The target was the sulfur reduction protein DsrE from Verrucomicrobiota.

Target sequence: MEQEQVPKARKLGILISVAPTHASFHHGLQLAAAALTAKDEVYLYCLDDAVAGVEDQRVQTLRGHGLRLFACAYACQRRKIVPGENALYGGLTLLNDVMSATDRFVSFN

Starting minibinder: QSLLDKTFDKVEEKKKEAKSLEDAKDFLNFVKKEYKKFEMPDYFFEIIDKLIELVEKDKEKFKIFLKELKKTPKTEIGPFIFKMYKKLNN

Predicted starting complex, target first:
């Protein structure tokens, strides 16, 4: 079996664009949790209403387990959410970099 | 190698060079320059300028800054800037 041909580290990107109260937000976090358990490097970008979820306890718990958390600064500005210490905030350029950095990219809208 | 990973690697190398007050200021200015491409909120860059002032004025704050910087993974430097300002600007 050619075990050496399988990537040793997998990088999963997840985009969530819905508020923390939506089922899709929860489903995105379930995928993140499963991927972290599988030892993947997991990148989560919160866009639009999902920026309200940066401080969500479920999200910060996953961040404590290695989740790399990103959030849209513009979406925060529009929603009067002040960026802080719990994510790397940036724009769509940062989202593009996350997409380029990952082996798989999945969105929850 | 992605642009994100390259940025993190550059920041890590600059972090490793930080030993003196001048190195810490160079590090903060380097982060300010490198993170412009991410479209960070303007407040982020204002915080960096304020951190430079804080570490210049107070030797104990400089020591705290350097100690915490050395403990901070390359992927967490952005959040670290906010955290350190909150800690030192009291």
């Amino acid at each position: 079996m050619e075990q050496e041909q399988v990537p040793k580290a997998r990088k999963l990107g997840i985009l969530i664009s819905v508020a923390p109260t939506h089922a899709s937000f929860h489903h995105g976090l379930q995928l993140a949790a499963a991927a972290l358990t599988a030892k993947d490097e997991v990148y989560l970008y919160c866009l639009d209403d999902a920026v309200a979820g940066v401080e969500d306890q479920r999200v910060q718990t996953l961040r404590g387990h290695g989740l790399r958390l990103f959030a849209c600064a513009y979406a925060c500005q529009r929603r009067k959410i002040v960026p802080g210490e719990n994510a790397l905030y940036g724009g769509l350029t940062l989202l593009n970099d996350v997409m380029s950095a990952t082996d798989r990219f999945v969105s929850f809208n | 190698q992605s642009l994100l990973d390259k940025t993190f690697d550059k920041v890590e190398e600059k972090k490793k060079e930080a030993k003196s007050l001048e190195d810490a200021k160079d590090f903060l200015n380097f982060v300010k320059k490198e993170y412009k491409k991410f479209e960070m909120p303007d407040y982020f860059f204002e915080i960096i300028d304020k951190l430079i002032e804080l570490v210049e004025k107070d030797k104990e704050k400089f020591k705290i800054f350097l100690k915490e910087l050395k403990k901070t993974p390359k992927t967490e430097i952005g959040p670290f800037i906010f955290k350190m300002y909150k800690k030192l600007n009291n």

All structures were models, and each mutation's effect on binding was computed rather than measured.

## Trial 1: P41→D

Binder loop residue P41 rested against target A73, P83 and Y89. With aspartate there, the design was predicted to bind more tightly and became the reference. D41 kept only P83, while binder L3 reached target D97, binder Y43 reached target V82, and binder L4 and F8 lost contacts. These exchanges did not clearly explain the gain.

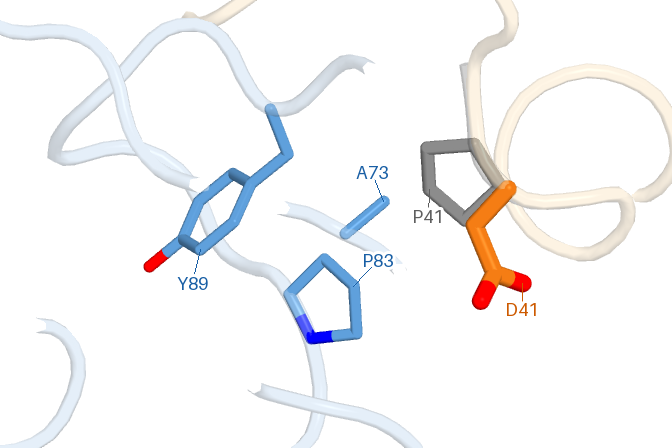
P41→D beside target A73, P83 and Y89, with the old side chain gray, the new one orange and target residues blue. In every panel, a dashed line is a polar contact in that particular model; some don't hold up in repeat predictions, and the text doesn't count them.

## Trial 2: F82→M

In binder helix 5, F82 covered target P83, G84 and E85. Methionine was predicted to impair binding and was dropped. M82 reached only E85, which binder P79 stopped touching. A flat ring probably covered this loop better than a flexible chain.

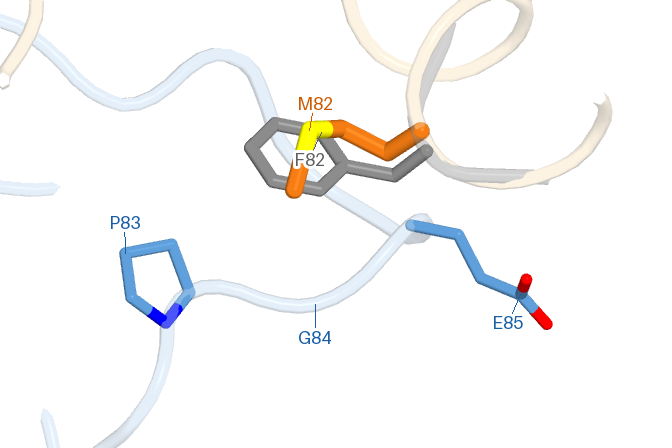
F82→M with target P83, G84 and E85.

## Trial 3: S2→N/F8→N

Binder S2, in the N-terminal loop, touched target A101, and F8, in helix 1, grazed target L88. Predicted binding was essentially unchanged, so the reference stood. N2 added a hydrogen bond to target D97, and N8 brushed target R68. The new bond brought no net benefit in this pairing.

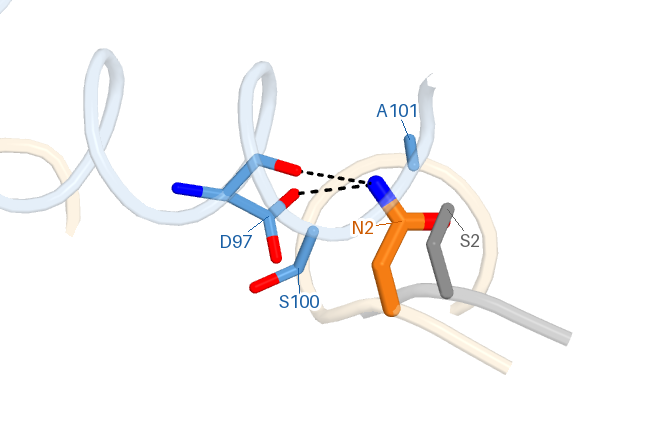
S2→N with target D97, S100 and A101.

## Trial 4: L4→I/D5→E

In binder helix 1, L4 nestled against target Y43, F70 and V98, and D5 formed a salt bridge with target K11. The variant was predicted to bind worse and was discarded. E5 kept the bridge and hydrogen-bonded to target Y43, but I4 shifted to target L94 and D97. Leaving the aromatic patch was a plausible cost, though neither mutation was isolated.

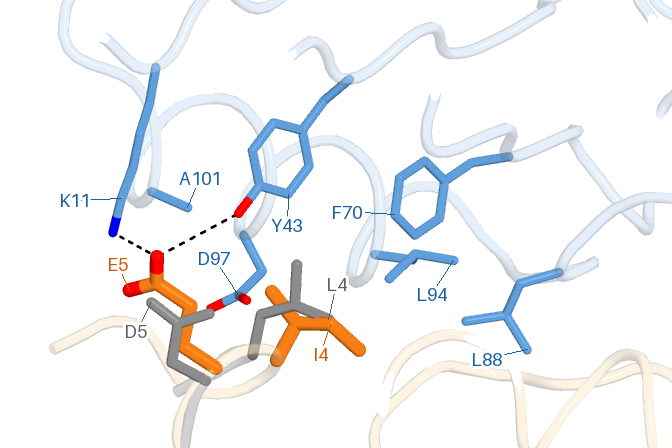
L4→I/D5→E with target residues including K11, Y43, F70, L94 and D97.

## Trial 5: E76→D/P79→G

Binder loop residue E76 paired with target R63, and P79, in helix 5, leaned on target E85. Predicted binding became far weaker, and neither mutation was kept. D76 retained its salt bridge, but G79 only skimmed the target, and binder K86 lost its bridge to E85. Glycine may have removed both contact surface and backbone rigidity.

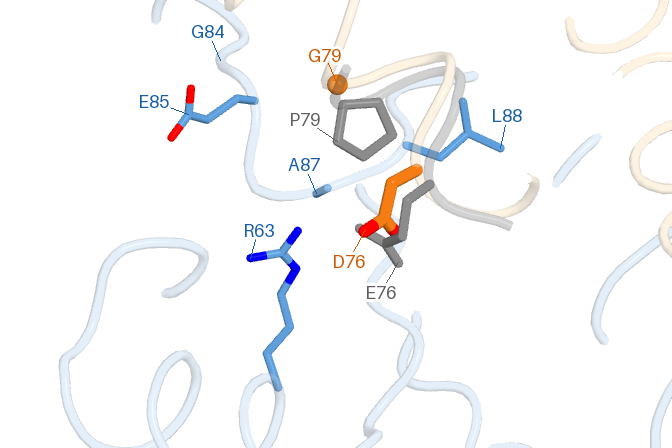
E76→D/P79→G with target residues including R63, G84, E85 and A87.

## Trial 6: L3→S/K37→A

Binder L3, in helix 1, lay against target D97, while K37, in helix 2, made a backbone hydrogen bond to target T93. Together the mutations were predicted to improve binding, giving a new reference. Both smaller residues made only faint contact, but binder L4 regained target A101, and binder F8 and F38 settled against target L88. Trimming these side chains may have let the hydrophobic face seat better.

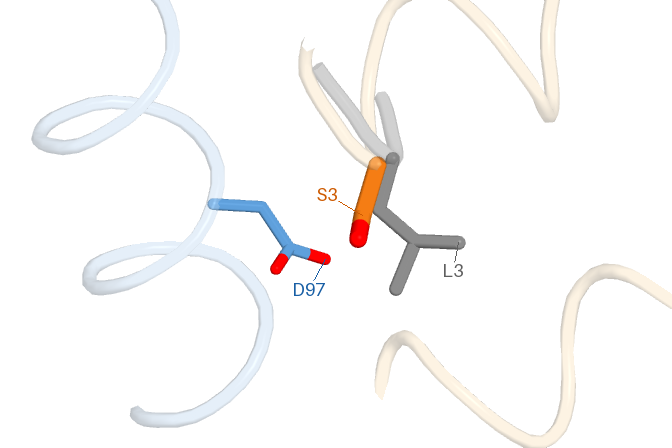
L3→S beside target D97.

## Trial 7: D41→P/F82→M

Binder D41 lightly touched target A73, Q77 and P83, and F82 spanned target P83 to E85. This pair was predicted to bind much more weakly and was set aside. P41 contacted A73 alone, and M82 only E85. Losing the ring probably contributed, as in trial 2, but proline's share was unclear.

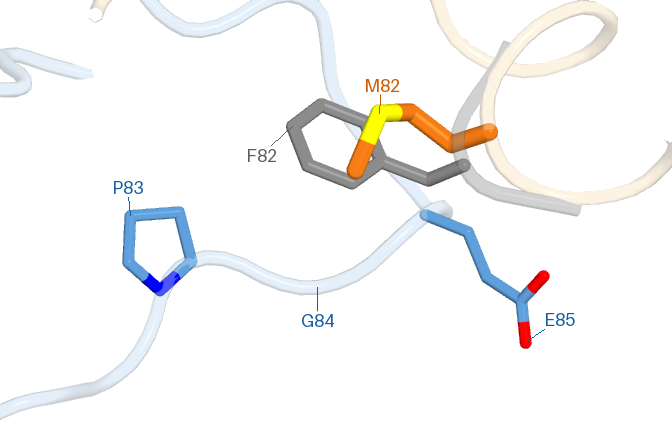
F82→M against target P83, G84 and E85.

## Trial 8: L4→E/F8→D

Binder L4 contacted target Y43, F70, D97, V98 and A101, and F8 contacted target L88. The two acids were predicted to impair binding severely and were not retained. No reliable bound arrangement emerged. Burying charges against largely hydrophobic surface was the likely problem.

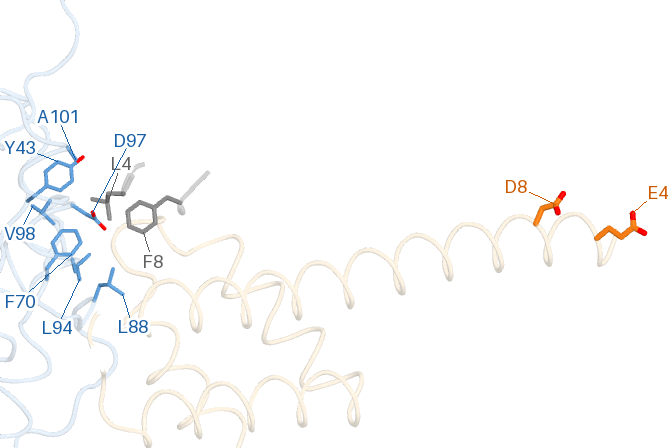
L4→E/F8→D laid onto the reference pose, with target residues including Y43, F70, L88 and V98.

## Trial 9: P79→H

Binder P79 sat against target E85 and A87. With histidine, the design was predicted to bind far worse, so proline stayed. The complex could not be modelled with confidence. Since the smaller glycine had also appeared in a weaker variant, proline's compact, rigid shape seemed to matter.

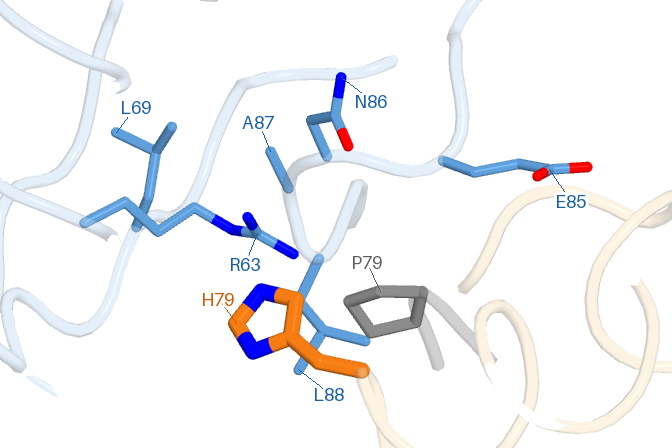
P79→H with target residues including E85, N86 and A87.

## Trial 10: Y43→N/F82→M

Binder Y43, in helix 3, touched target V82, and binder F82 lay along target P83 to E85. The prediction was for weaker binding, and the reference was kept. N43 found no stable partner, and M82 again held only E85. Methionine had been unfavorable alone, so asparagine could not be judged.

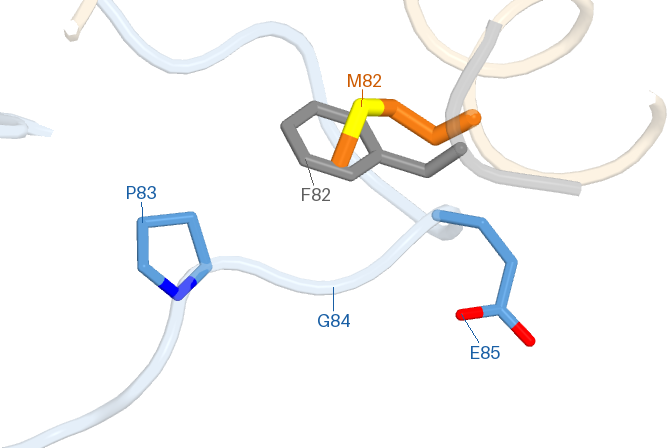
F82→M near target P83, G84 and E85.

## Trial 11: Y35→W

In binder helix 2, Y35 rested on target L88. Tryptophan was predicted to weaken binding greatly and was abandoned. The binder's placement became uncertain, perhaps because the larger ring did not fit the available space.

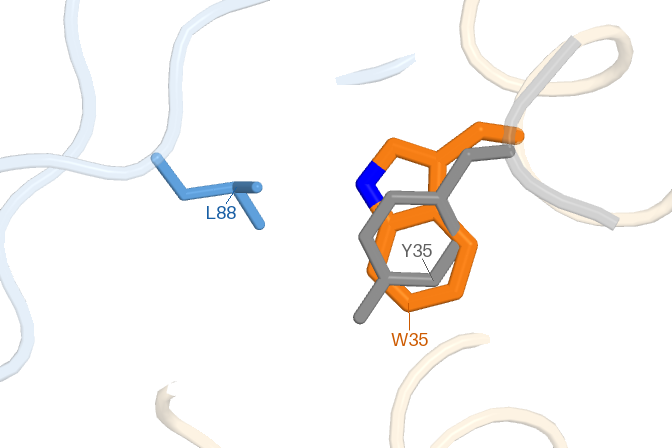
Y35→W beside target L88.

## Trial 12: D41→P/Y43→N

Binder D41 skimmed target A73, Q77 and P83, while binder Y43 contacted target V82. The combination was predicted to bind better and became the reference. P41 recovered its original contacts with target A73, P83 and Y89, and N43 hydrogen-bonded to the P83 backbone. Given that removing this proline had helped in trial 1, its value probably depended on its surroundings, possibly including the smaller residue at 43.

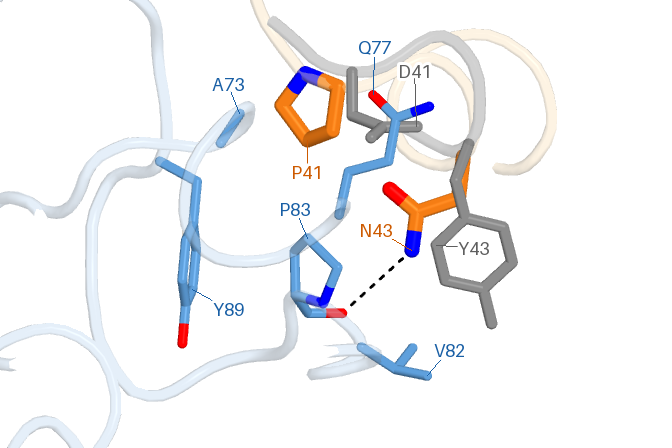
D41→P/Y43→N with target A73, Q77, V82, P83 and Y89.

## Trial 13: F38→P

Binder F38, in helix 2, touched target L88 and L94 and formed a backbone hydrogen bond with target G91. Predicted binding fell sharply with proline, which was not adopted. P38 kept G91 and L94 but lost L88, and the bridge from binder K86 to target E85 disappeared. Proline probably removed useful hydrophobic bulk and may have strained the helix.

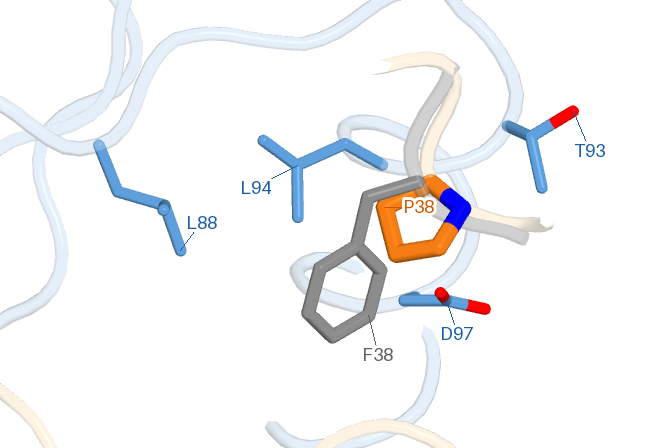
F38→P with target L88, T93, L94 and D97.

## Trial 14: E39→Q/N43→Q

Binder loop residue E39 hydrogen-bonded to target G91, L92 and T93, mainly through their backbone, and binder N43 to the backbone of target P83. The glutamines were predicted to leave binding about the same and were not carried forward. Q39 preserved its network, while Q43 touched P83 without a hydrogen bond. Position 39 apparently did not require a negative charge.

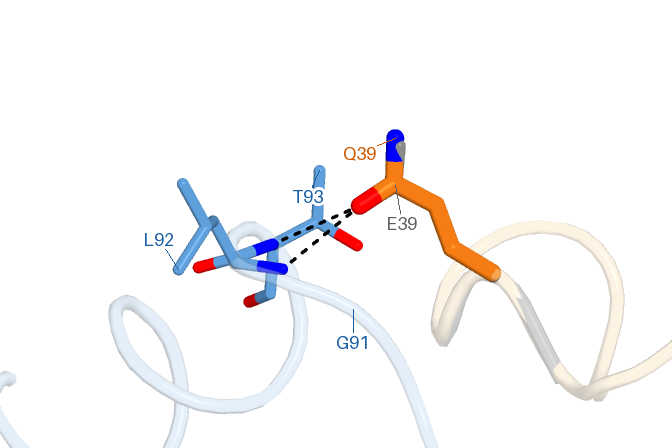
E39→Q with target G91, L92 and T93.

## Trial 15: L4→E/E39→D

Binder L4 occupied the patch around target F70 and V98, and E39 gripped target G91 to T93. This variant was predicted to bind far more weakly and was dropped. The model gave no dependable complex. Charge at position 4 was again suspect, although the shorter D39 might also have fallen short of its partners.

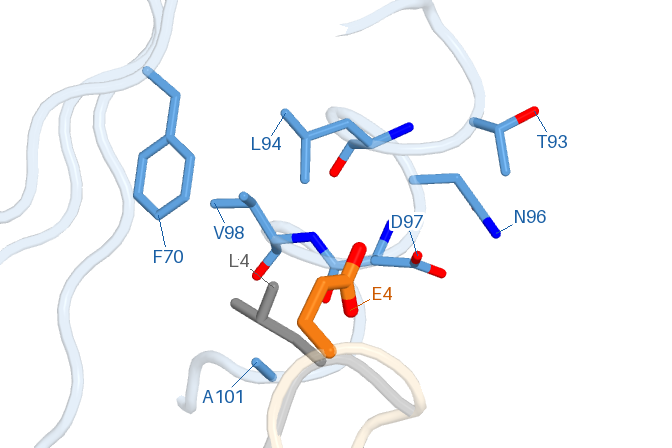
L4→E laid onto the reference pose, with target residues including F70, D97, V98 and A101.

## Trial 16: A37→N

Binder A37, in helix 2, made marginal contact with target T93. Asparagine made no appreciable difference to predicted binding, so alanine remained. N37 was equally peripheral, which probably explained the tolerance.

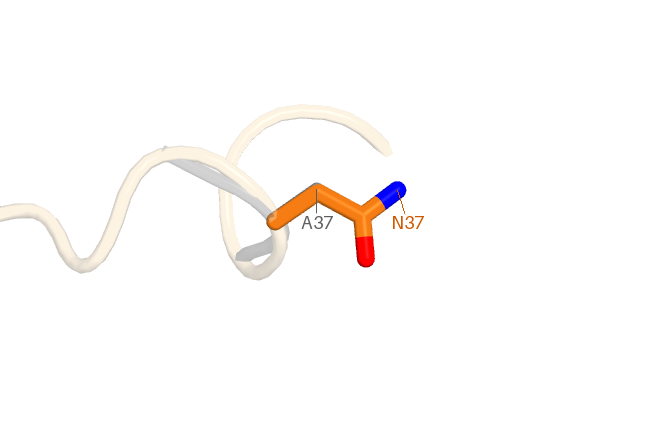
A37→N, with no target residue close enough to be drawn.

## Trial 17: L4→D/P79→K

Binder L4 lay among target Y43, F70, D97, V98 and A101, and P79 adjoined target E85. Binding was predicted to be much worse, and both mutations were discarded. No trustworthy pose was found, even though lysine could in principle pair with E85. Either burying an acid or losing the proline could have been responsible.

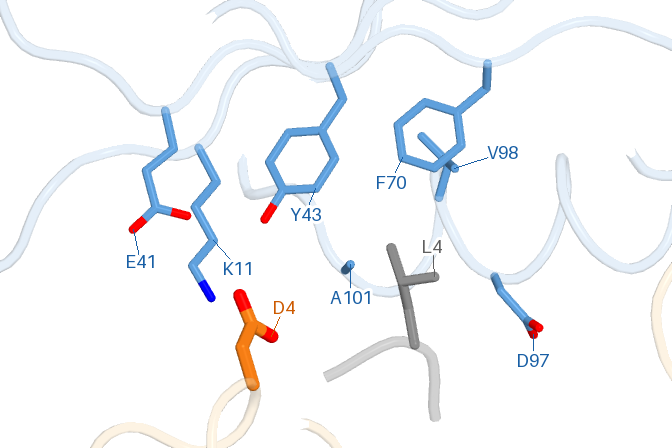
L4→D laid onto the reference pose, with target residues including Y43, F70, D97 and V98.

## Trial 18: E76→D/K83→D

Binder E76 formed a salt bridge with target R63, and K83, in helix 5, touched target E85. The aspartates were predicted to impair binding, leaving the reference in place. D76 lost steady contact, although it had held the bridge in trial 5, and D83 put a negative charge beside E85. Both effects could have contributed.

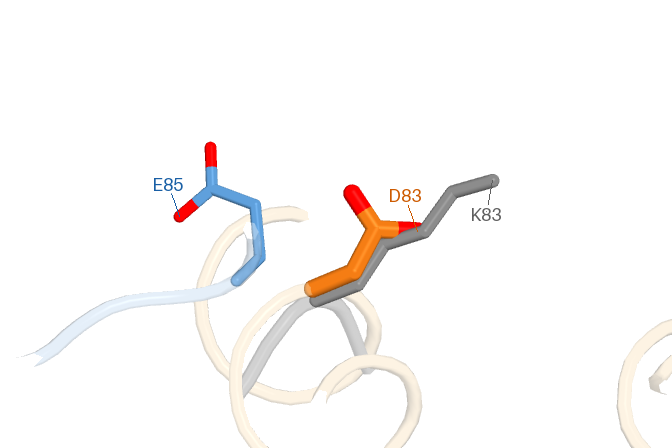
K83→D beside target E85.

## Final design and target preferences

The best design came from trial 12 and was predicted to bind far more tightly than the start. It carried L3→S/K37→A/Y43→N, with P41 restored.

Final sequence: QSSLDKTFDKVEEKKKEAKSLEDAKDFLNFVKKEYKAFEMPDNFFEIIDKLIELVEKDKEKFKIFLKELKKTPKTEIGPFIFKMYKKLNN

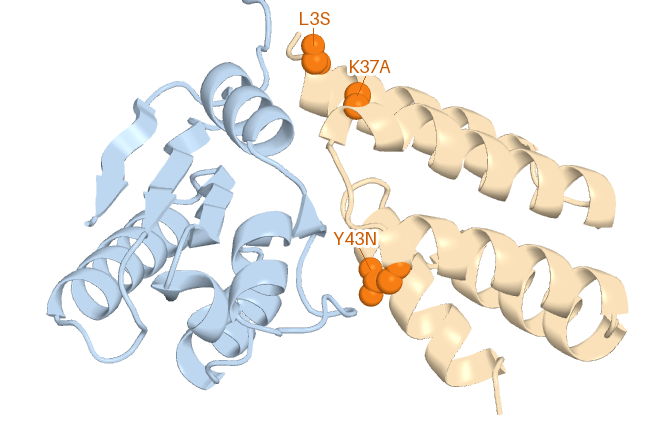
The final complex, with the target pale blue, the binder pale orange and side chains differing from the start as orange spheres.

The predictions favored a closely fitted hydrophobic face: binder L4 against target Y43, F70 and V98, Y35 and F38 around target L88, and F82 with rigid P79 along the target's P83 to E85 loop. Glutamate or glutamine at binder 39 supplied hydrogen bonds to target G91 to T93. Binder P41 and N43 worked well together near target P83, and small residues at 3 and 37 were favored as a pair. The modelled interface also retained salt bridges from binder D5, E76 and K86 to target K11, R63 and E85, respectively.

The predictions disfavored tryptophan at binder 35, proline at 38, methionine at 82 and replacing P79. Variants with an acid at 4 or 83 also fared worse, though always alongside another mutation.